Q: What is this target, and where does the binder sit on it?
Target sequence: MEFSYHQTGEVVQVKICGEVGQENIPELMKQMRLLLTKDFREVVFDLTEVPGITSAMIGKFLMFYKNTAARGIRMRIKGVNKGIYGYFQTLRINELFPVEP
Starting binder sequence: MSEKEKELKTALVNLFKFLVDLMEEEGLSEEEIKEAREELDKYSGKNLEESLEEFKKFSEKLFKKKKDEYKEIVEDYLEFFEKLKNQ

Folding the sequences together gives this model.
């Protein structure tokens, strides 16, 4: 899993590359914690290069959503493949924040 | 049961399955996972309102044993389902 970010104005773009699985949870949590120390109003996770995601990792995105919502920061996810998008729809995650293929 | 209620119950069952998967990945024992799945089967024949109440009880019991970090997420989901039900 590779994690990179780029900030333009009040928007942070976060690109994730590779499998998002159990072994990557500590690094993901560290990067999410670091993001919350930065000054922005919107975060966009780009999952274009993510082939699959686990329930544990979805759980961490939900925890991050909770933290951003508490701070008035908007969150959305883009670039998910059809499998991941379907899983997000099944869980109604798109009702909490925008999720785009 | 209305089409909306069927859709919401399906979403609730899928959330329950997701919660069980999450617990398995977080290292809960096979016995705990088996108990959770048996609990899920008991809810399948209930209406939406009954299913929501039993899910609340299950989640509260489970989080007392393990971790509080997912409790707030589950509570937010339950609140979200209550809002959708009342639309």

A: It is a STAS domain-containing protein from a Calditrichota bacterium, possibly just one domain of it. The site is mostly helical, spanning target residues Thr54 to Lys66 and Tyr87 to Leu96, with Gln22 alongside. The 87-residue minibinder meets it with helices 1 and 4. All structures and binding effects here are computed, not measured.

Q: Would the binder's Ile73→Asp variant hurt its grip on the target?

A: Yes, it is predicted to weaken binding. Ile73, on helix 4, packs against target Leu62 and Met63, and with Asp there is no reliable bound pose. Burying a charge against these nonpolar side chains is probably costly.

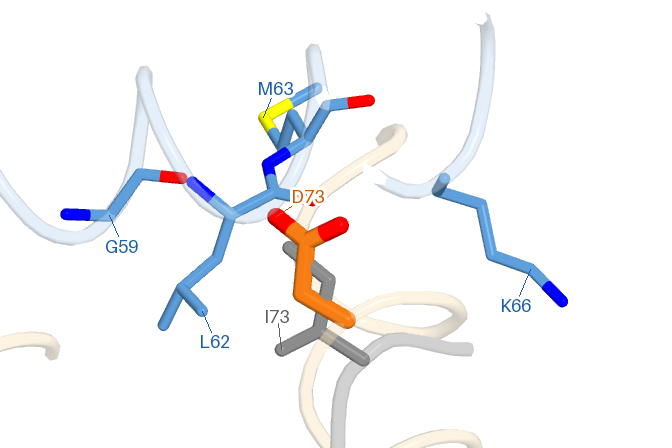
Ile73→Asp laid onto the baseline pose near target Leu62 and Met63, with the old side chain gray, the new one orange and target residues blue. Dashes in these pictures mark polar contacts in a single prediction; only those that persist from model to model count as bonds in the text.

Q: Does Phe18→Lys reduce binding?

A: Yes, in the prediction it does. Phe18, on helix 1, lies against target Ser55, Ile58 and Leu91, whereas the Lys variant cannot be placed confidently. A flexible, charged chain seems a poor replacement for a ring on this largely hydrophobic patch.

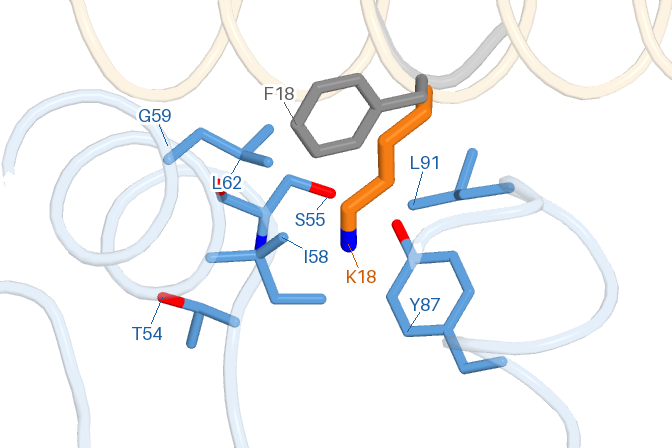
Phe18→Lys laid onto the baseline pose near target Ser55, Ile58 and Leu91.

Q: Is the effect of Leu22→Phe on affinity positive, negative, or null?

A: Negative, as modelled. Leu22, on helix 1, fits against target Ser55 and Ala56, and Phe leaves the docking uncertain. Those small residues bring the target's backbone close, perhaps too close for a rigid ring.

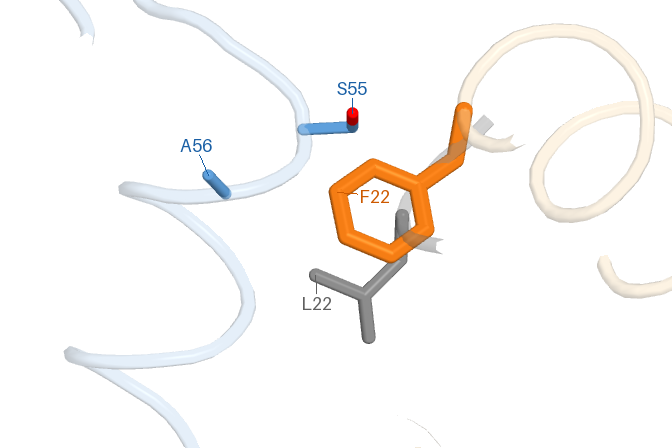
Leu22→Phe beside target Ser55 and Ala56.

Q: Would Asn14→Ala/Glu25→Arg loosen the binder's hold?

A: Yes, weaker binding is expected. On helix 1, Asn14 rests on target Thr90, while Glu25 touches target Ser55 and hydrogen-bonds to the backbone of Ala56. The candidate has no dependable pose, and either the shortening or the charge reversal could be responsible.

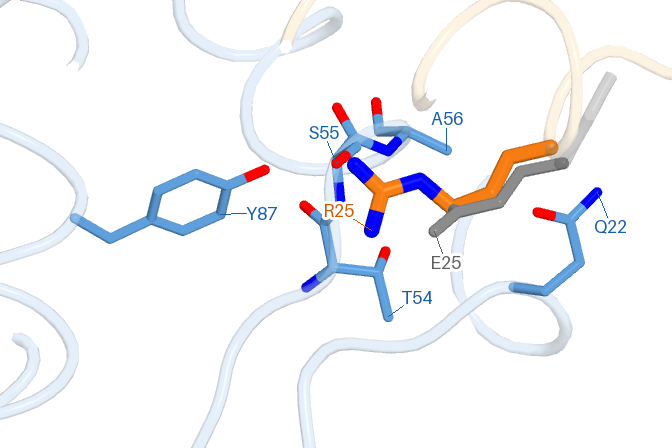
Glu25→Arg laid onto the baseline pose near target Ser55 and Ala56.

Q: Does Tyr70→Arg lower affinity?

A: Yes, predicted affinity falls. Tyr70, on helix 4, covers target Gly59 and Met63 and hydrogen-bonds to Lys60. Arg yields no convincing complex, plausibly because it gives up the ring and brings positive charge near that lysine.

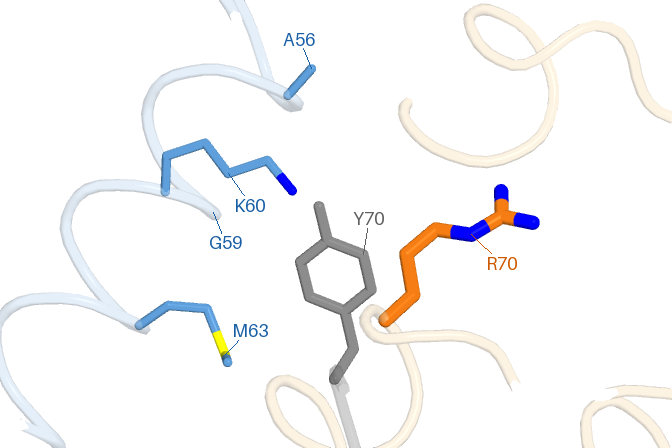
Tyr70→Arg beside target Gly59, Lys60 and Met63.

Q: Which way does Ile73→Ala/Phe80→Leu move affinity?

A: Downward, by computation. Ile73 packs against target Leu62 and Met63, and Phe80, further along helix 4, against target Glu95 and Leu96. With both side chains smaller, the pose becomes uncertain. Lost packing is a reasonable guess, but neither substitution can be blamed alone.

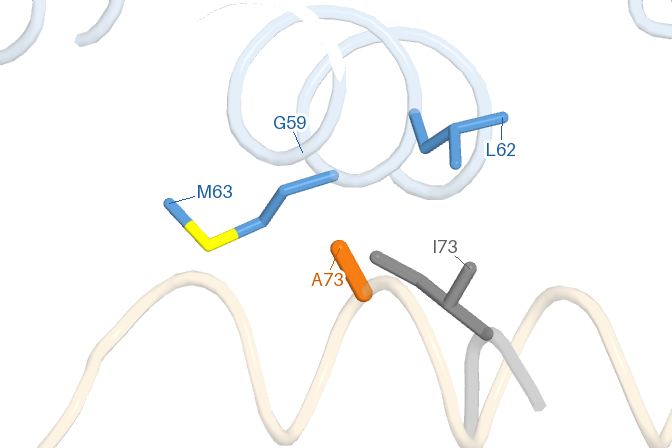
Ile73→Ala beside target Gly59, Leu62 and Met63.

Q: Would Leu22→Met/Glu72→Trp hurt the grip?

A: No, modelled binding holds steady. Met22 keeps leucine's contacts with target Ser55 and Ala56, and Trp72, on helix 4, leans on target Lys66 as Glu did. Flexible Met may fit where Phe does not. The baseline remains the starting design.

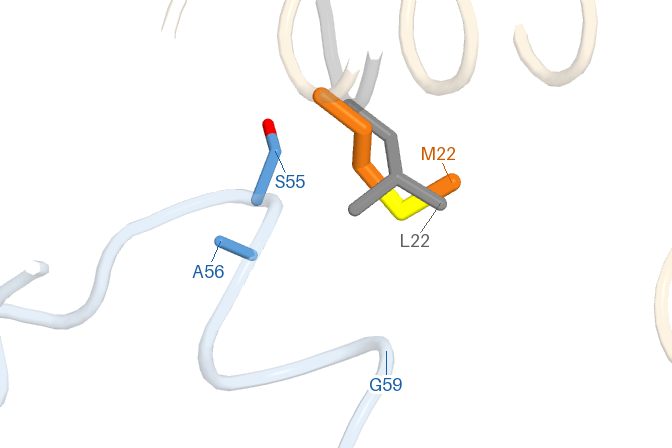
Leu22→Met beside target Ser55, Ala56 and Gly59.

Q: Does Glu69→Tyr reduce binding?

A: Yes, the prediction is weaker. Glu69, on helix 4, forms a salt bridge with target Lys60 and touches Met63. The Tyr variant has no trustworthy pose, which could reflect either the missing charge or the added bulk.

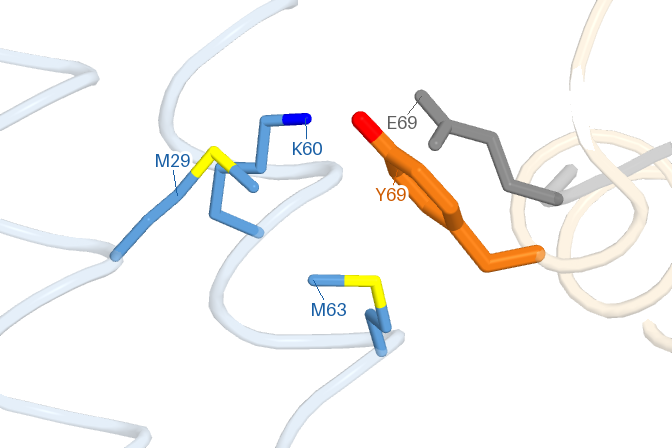
Glu69→Tyr beside target Met29, Lys60 and Met63.

Q: Is Phe80→Ile positive, negative, or null for affinity?

A: Positive in the prediction, and it becomes the baseline. Ile80 packs against target Glu95 and Leu96, just as Phe did. Meanwhile, binder Glu69 loses its salt bridge to target Lys60, and binder Glu72 leaves target Lys66. A compact, branched side chain may fit better, though the contacts do not explain the gain.

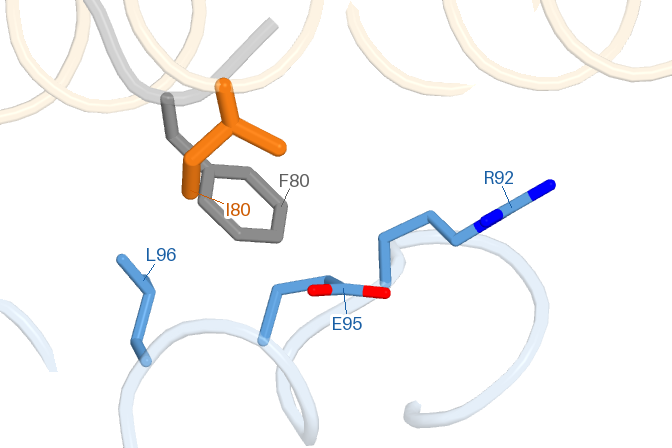
Phe80→Ile beside target Arg92, Glu95 and Leu96.

Q: Would Asp21→Asn weaken the hold?

A: Yes, it is expected to. Asp21, on helix 1, only grazes target Ser55 and Tyr87, yet Asn leaves no reliable pose. The two are similar in size, so charge may matter, but such faint contacts offer little explanation.

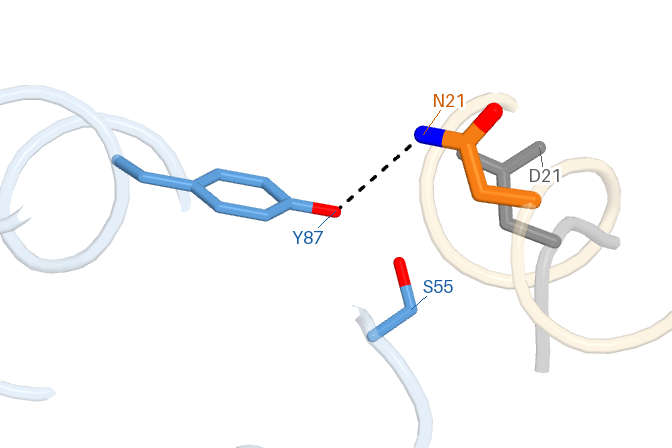
Asp21→Asn beside target Ser55 and Tyr87.

Q: Does Ala11→Tyr cost any binding?

A: No, computed binding holds, and the baseline stays. Ala11, on helix 1, scarcely reaches target Thr90 and Arg92. Tyr packs against target Leu91 and Arg92 and hydrogen-bonds to the Leu91 backbone. However, binder Tyr77 loses its own bond to that backbone and binder Phe18 leaves target Leu62, so gains and losses may cancel.

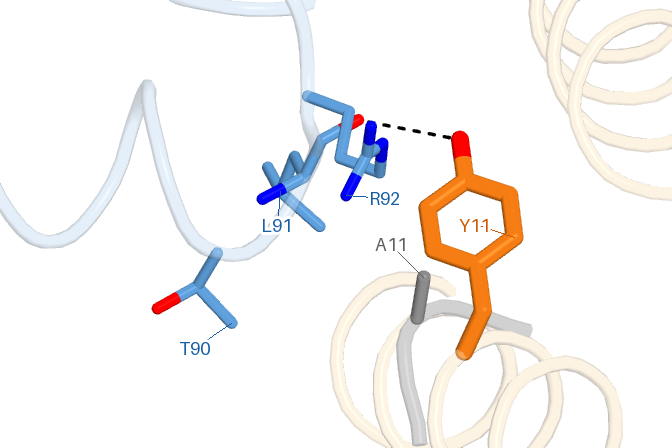
Ala11→Tyr beside target Thr90, Leu91 and Arg92.

Q: What is the effect of Glu25→Ile on affinity?

A: Null, as predicted, so it is not kept. Glu25 has hydrogen bonds involving target Gln22 and Ala56 and rests on Ser55 and Ala56. Ile retains only the Ala56 packing, while binder Leu22 shifts from target Ala56 to Gly59. Those hydrogen bonds appear replaceable here.

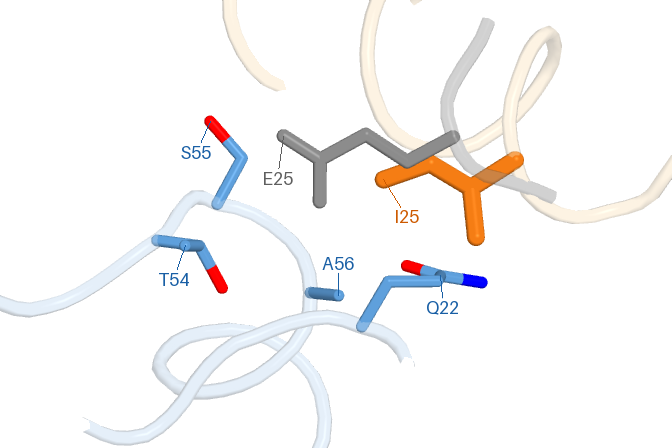
Glu25→Ile beside target Gln22, Ser55 and Ala56.

Q: Would Leu84→Tyr hurt the grip?

A: Yes, modelled binding weakens. Leu84, near the end of helix 4, just brushes target Arg92 and Glu95. Tyr packs against Glu95 and hydrogen-bonds to it, but binder Ile80 loses target Leu96. The new polar contact may come at the expense of more useful hydrophobic packing.

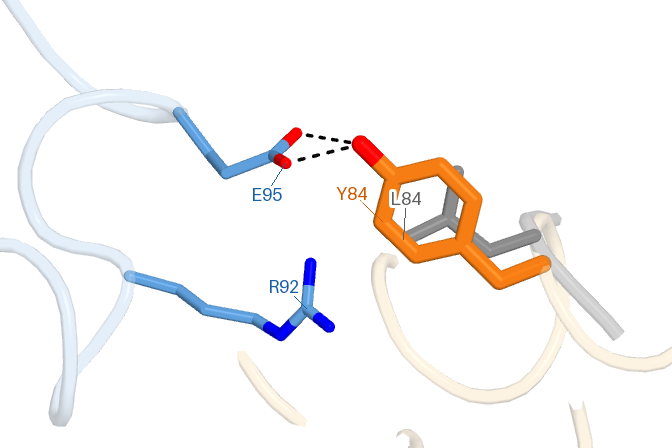
Leu84→Tyr beside target Arg92 and Glu95.

Q: Does Leu15→Met/Glu26→Asp reduce binding?

A: No, predicted binding rises greatly, making this the baseline. On helix 1, Leu15 hardly touches target Leu91, and Met has no steady target contact. Glu26 pairs with target Lys60, whereas the shorter Asp merely skims target Gln22.

Elsewhere, binder Glu69 regains Lys60, binder Glu7 forms a salt bridge with target Arg92, and binder Asp76 packs against target Leu96. Binder Tyr77 loses its bond to the target's Leu91 backbone. The binder may be settling into a better position, but neither substitution can be credited alone.

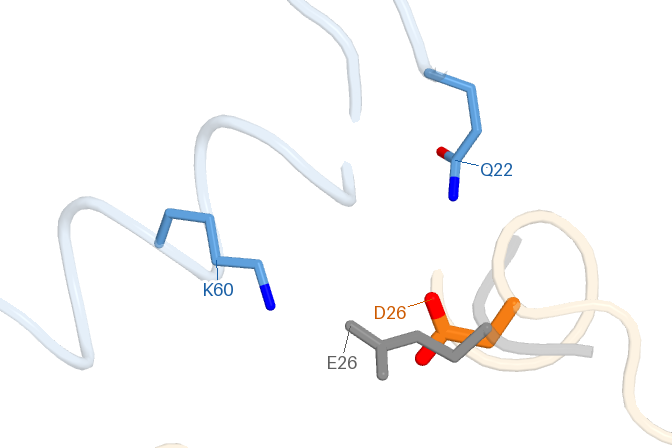
Glu26→Asp beside target Gln22 and Lys60.

Q: Is Glu25→Lys/Glu69→Asp positive, negative, or null?

A: Strongly negative, by computation. Glu25 packs against target Thr54 and Ser55 and hydrogen-bonds to the backbone of Ser55 and Ala56, while Lys only touches Ala56. Asp69 keeps target Met63 but loses the Lys60 salt bridge. Binder Asp76 and Glu79 also let go of target Leu96 and Tyr65, respectively. Lysine may suit those backbone NH groups poorly, and Asp may be too short, but their effects cannot be separated.

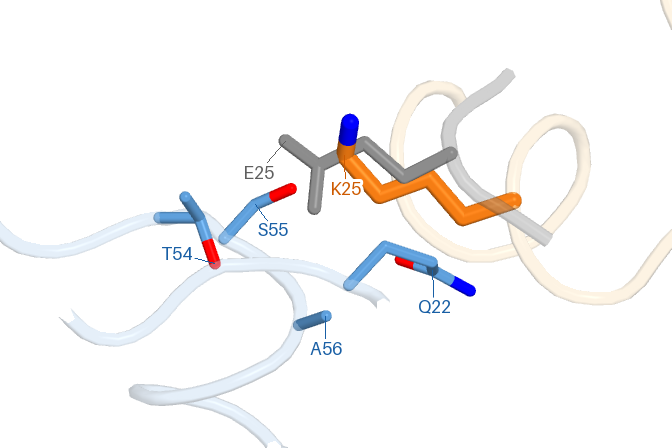
Glu25→Lys beside target Thr54, Ser55 and Ala56.

Q: Would Leu84→Thr loosen the hold?

A: Yes, a large loss is predicted. In this baseline Leu84 packs against target Arg92 and Glu95, and Thr gives no dependable pose. Being shorter, more polar and less helix-friendly, it probably covers their side-chain stems poorly. Together with the Tyr result, this suggests a preference for leucine's size and nonpolar character.

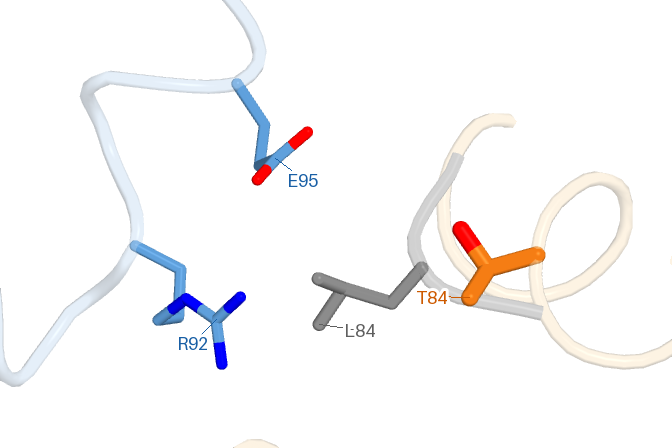
Leu84→Thr laid onto the baseline pose near target Arg92 and Glu95.

Q: Does Ile73→Met/Lys83→Met reduce binding?

A: Yes, sharply, in the prediction. Ile73 now sits against target Gly59, and Lys83, also on helix 4, against target Glu95. The candidate cannot be docked with confidence. Losing isoleucine's branched shape or the positive charge near Glu95 could each contribute.

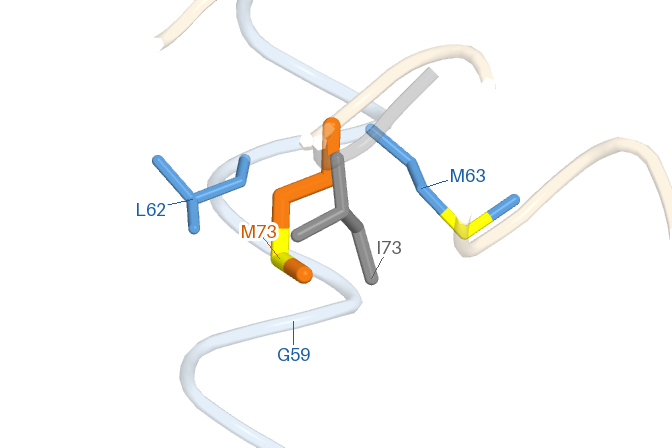
Ile73→Met laid onto the baseline pose near target Gly59, Leu62 and Met63.

Q: Is the effect of Tyr77→Phe positive, negative, or null?

A: Positive, as modelled, and it becomes the baseline. Tyr77, on helix 4, by now makes only faint contact with target Leu62 and Leu91, whereas Phe packs against both. Binder Phe18 also gains target Tyr87, and binder Ile73 regains Leu62. With its backbone hydrogen bond already gone, the hydroxyl may have been keeping the ring from settling between the leucines.

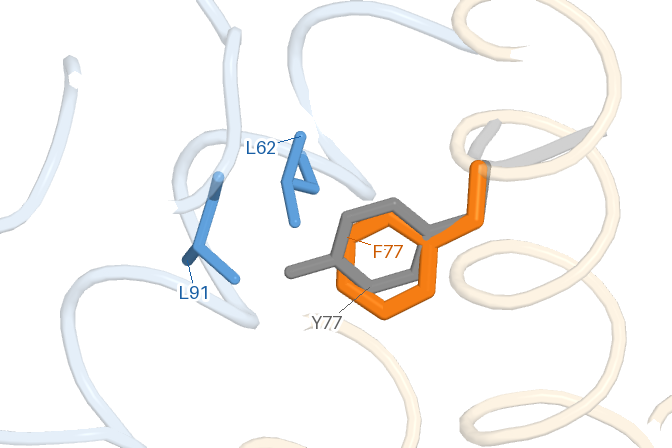
Tyr77→Phe beside target Leu62 and Leu91.

Q: Which design is best overall?

A: The one carrying Leu15→Met/Glu26→Asp/Tyr77→Phe/Phe80→Ile. It has a confidently modelled interface and is predicted to bind far better than the start.
Final sequence: MSEKEKELKTALVNMFKFLVDLMEEDGLSEEEIKEAREELDKYSGKNLEESLEEFKKFSEKLFKKKKDEYKEIVEDFLEIFEKLKNQ

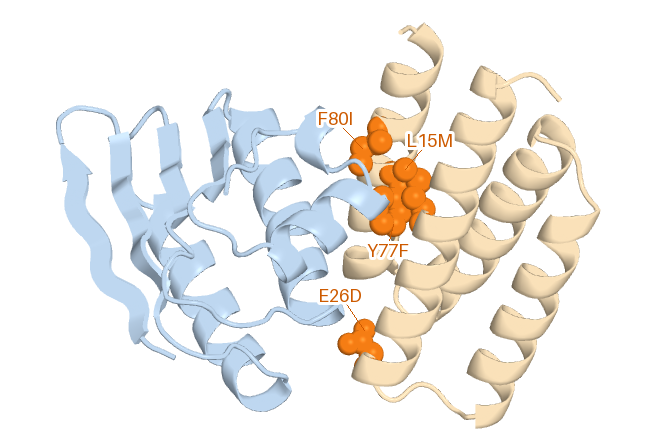
The final complex, with the target pale blue, the binder pale orange and the side chains that differ from the start as orange spheres.

Q: What does this target want from a binder?

A: The predictions favor a hydrophobic center: binder Phe18 against target Ile58, Tyr87 and Leu91, Ile73 against target Gly59 and Leu62, and Phe77 between target Leu62 and Leu91. Beside it, they favor Ile80 over target Ile93 and Leu96, Leu84 along target Arg92 and Glu95, and Leu or possibly Met at binder position 22, by target Ala56.

Around the rim, the favored design pairs binder Glu7, Glu69 and Glu75 with target Arg92, Lys60 and Lys66. Binder Glu25 hydrogen-bonds to the target's Ser55 and Ala56 backbone, although Ile is tolerated in an earlier baseline. Met15 and Asp26 are favored as a pair, and Asp21 and Tyr70 are worth retaining.

The predictions argue against charge at binder positions 18 and 73, Arg at 70, Phe at 22, Tyr at 69, and Tyr or Thr at 84. They also disfavor adding a hydrogen bond where it costs neighboring hydrophobic packing.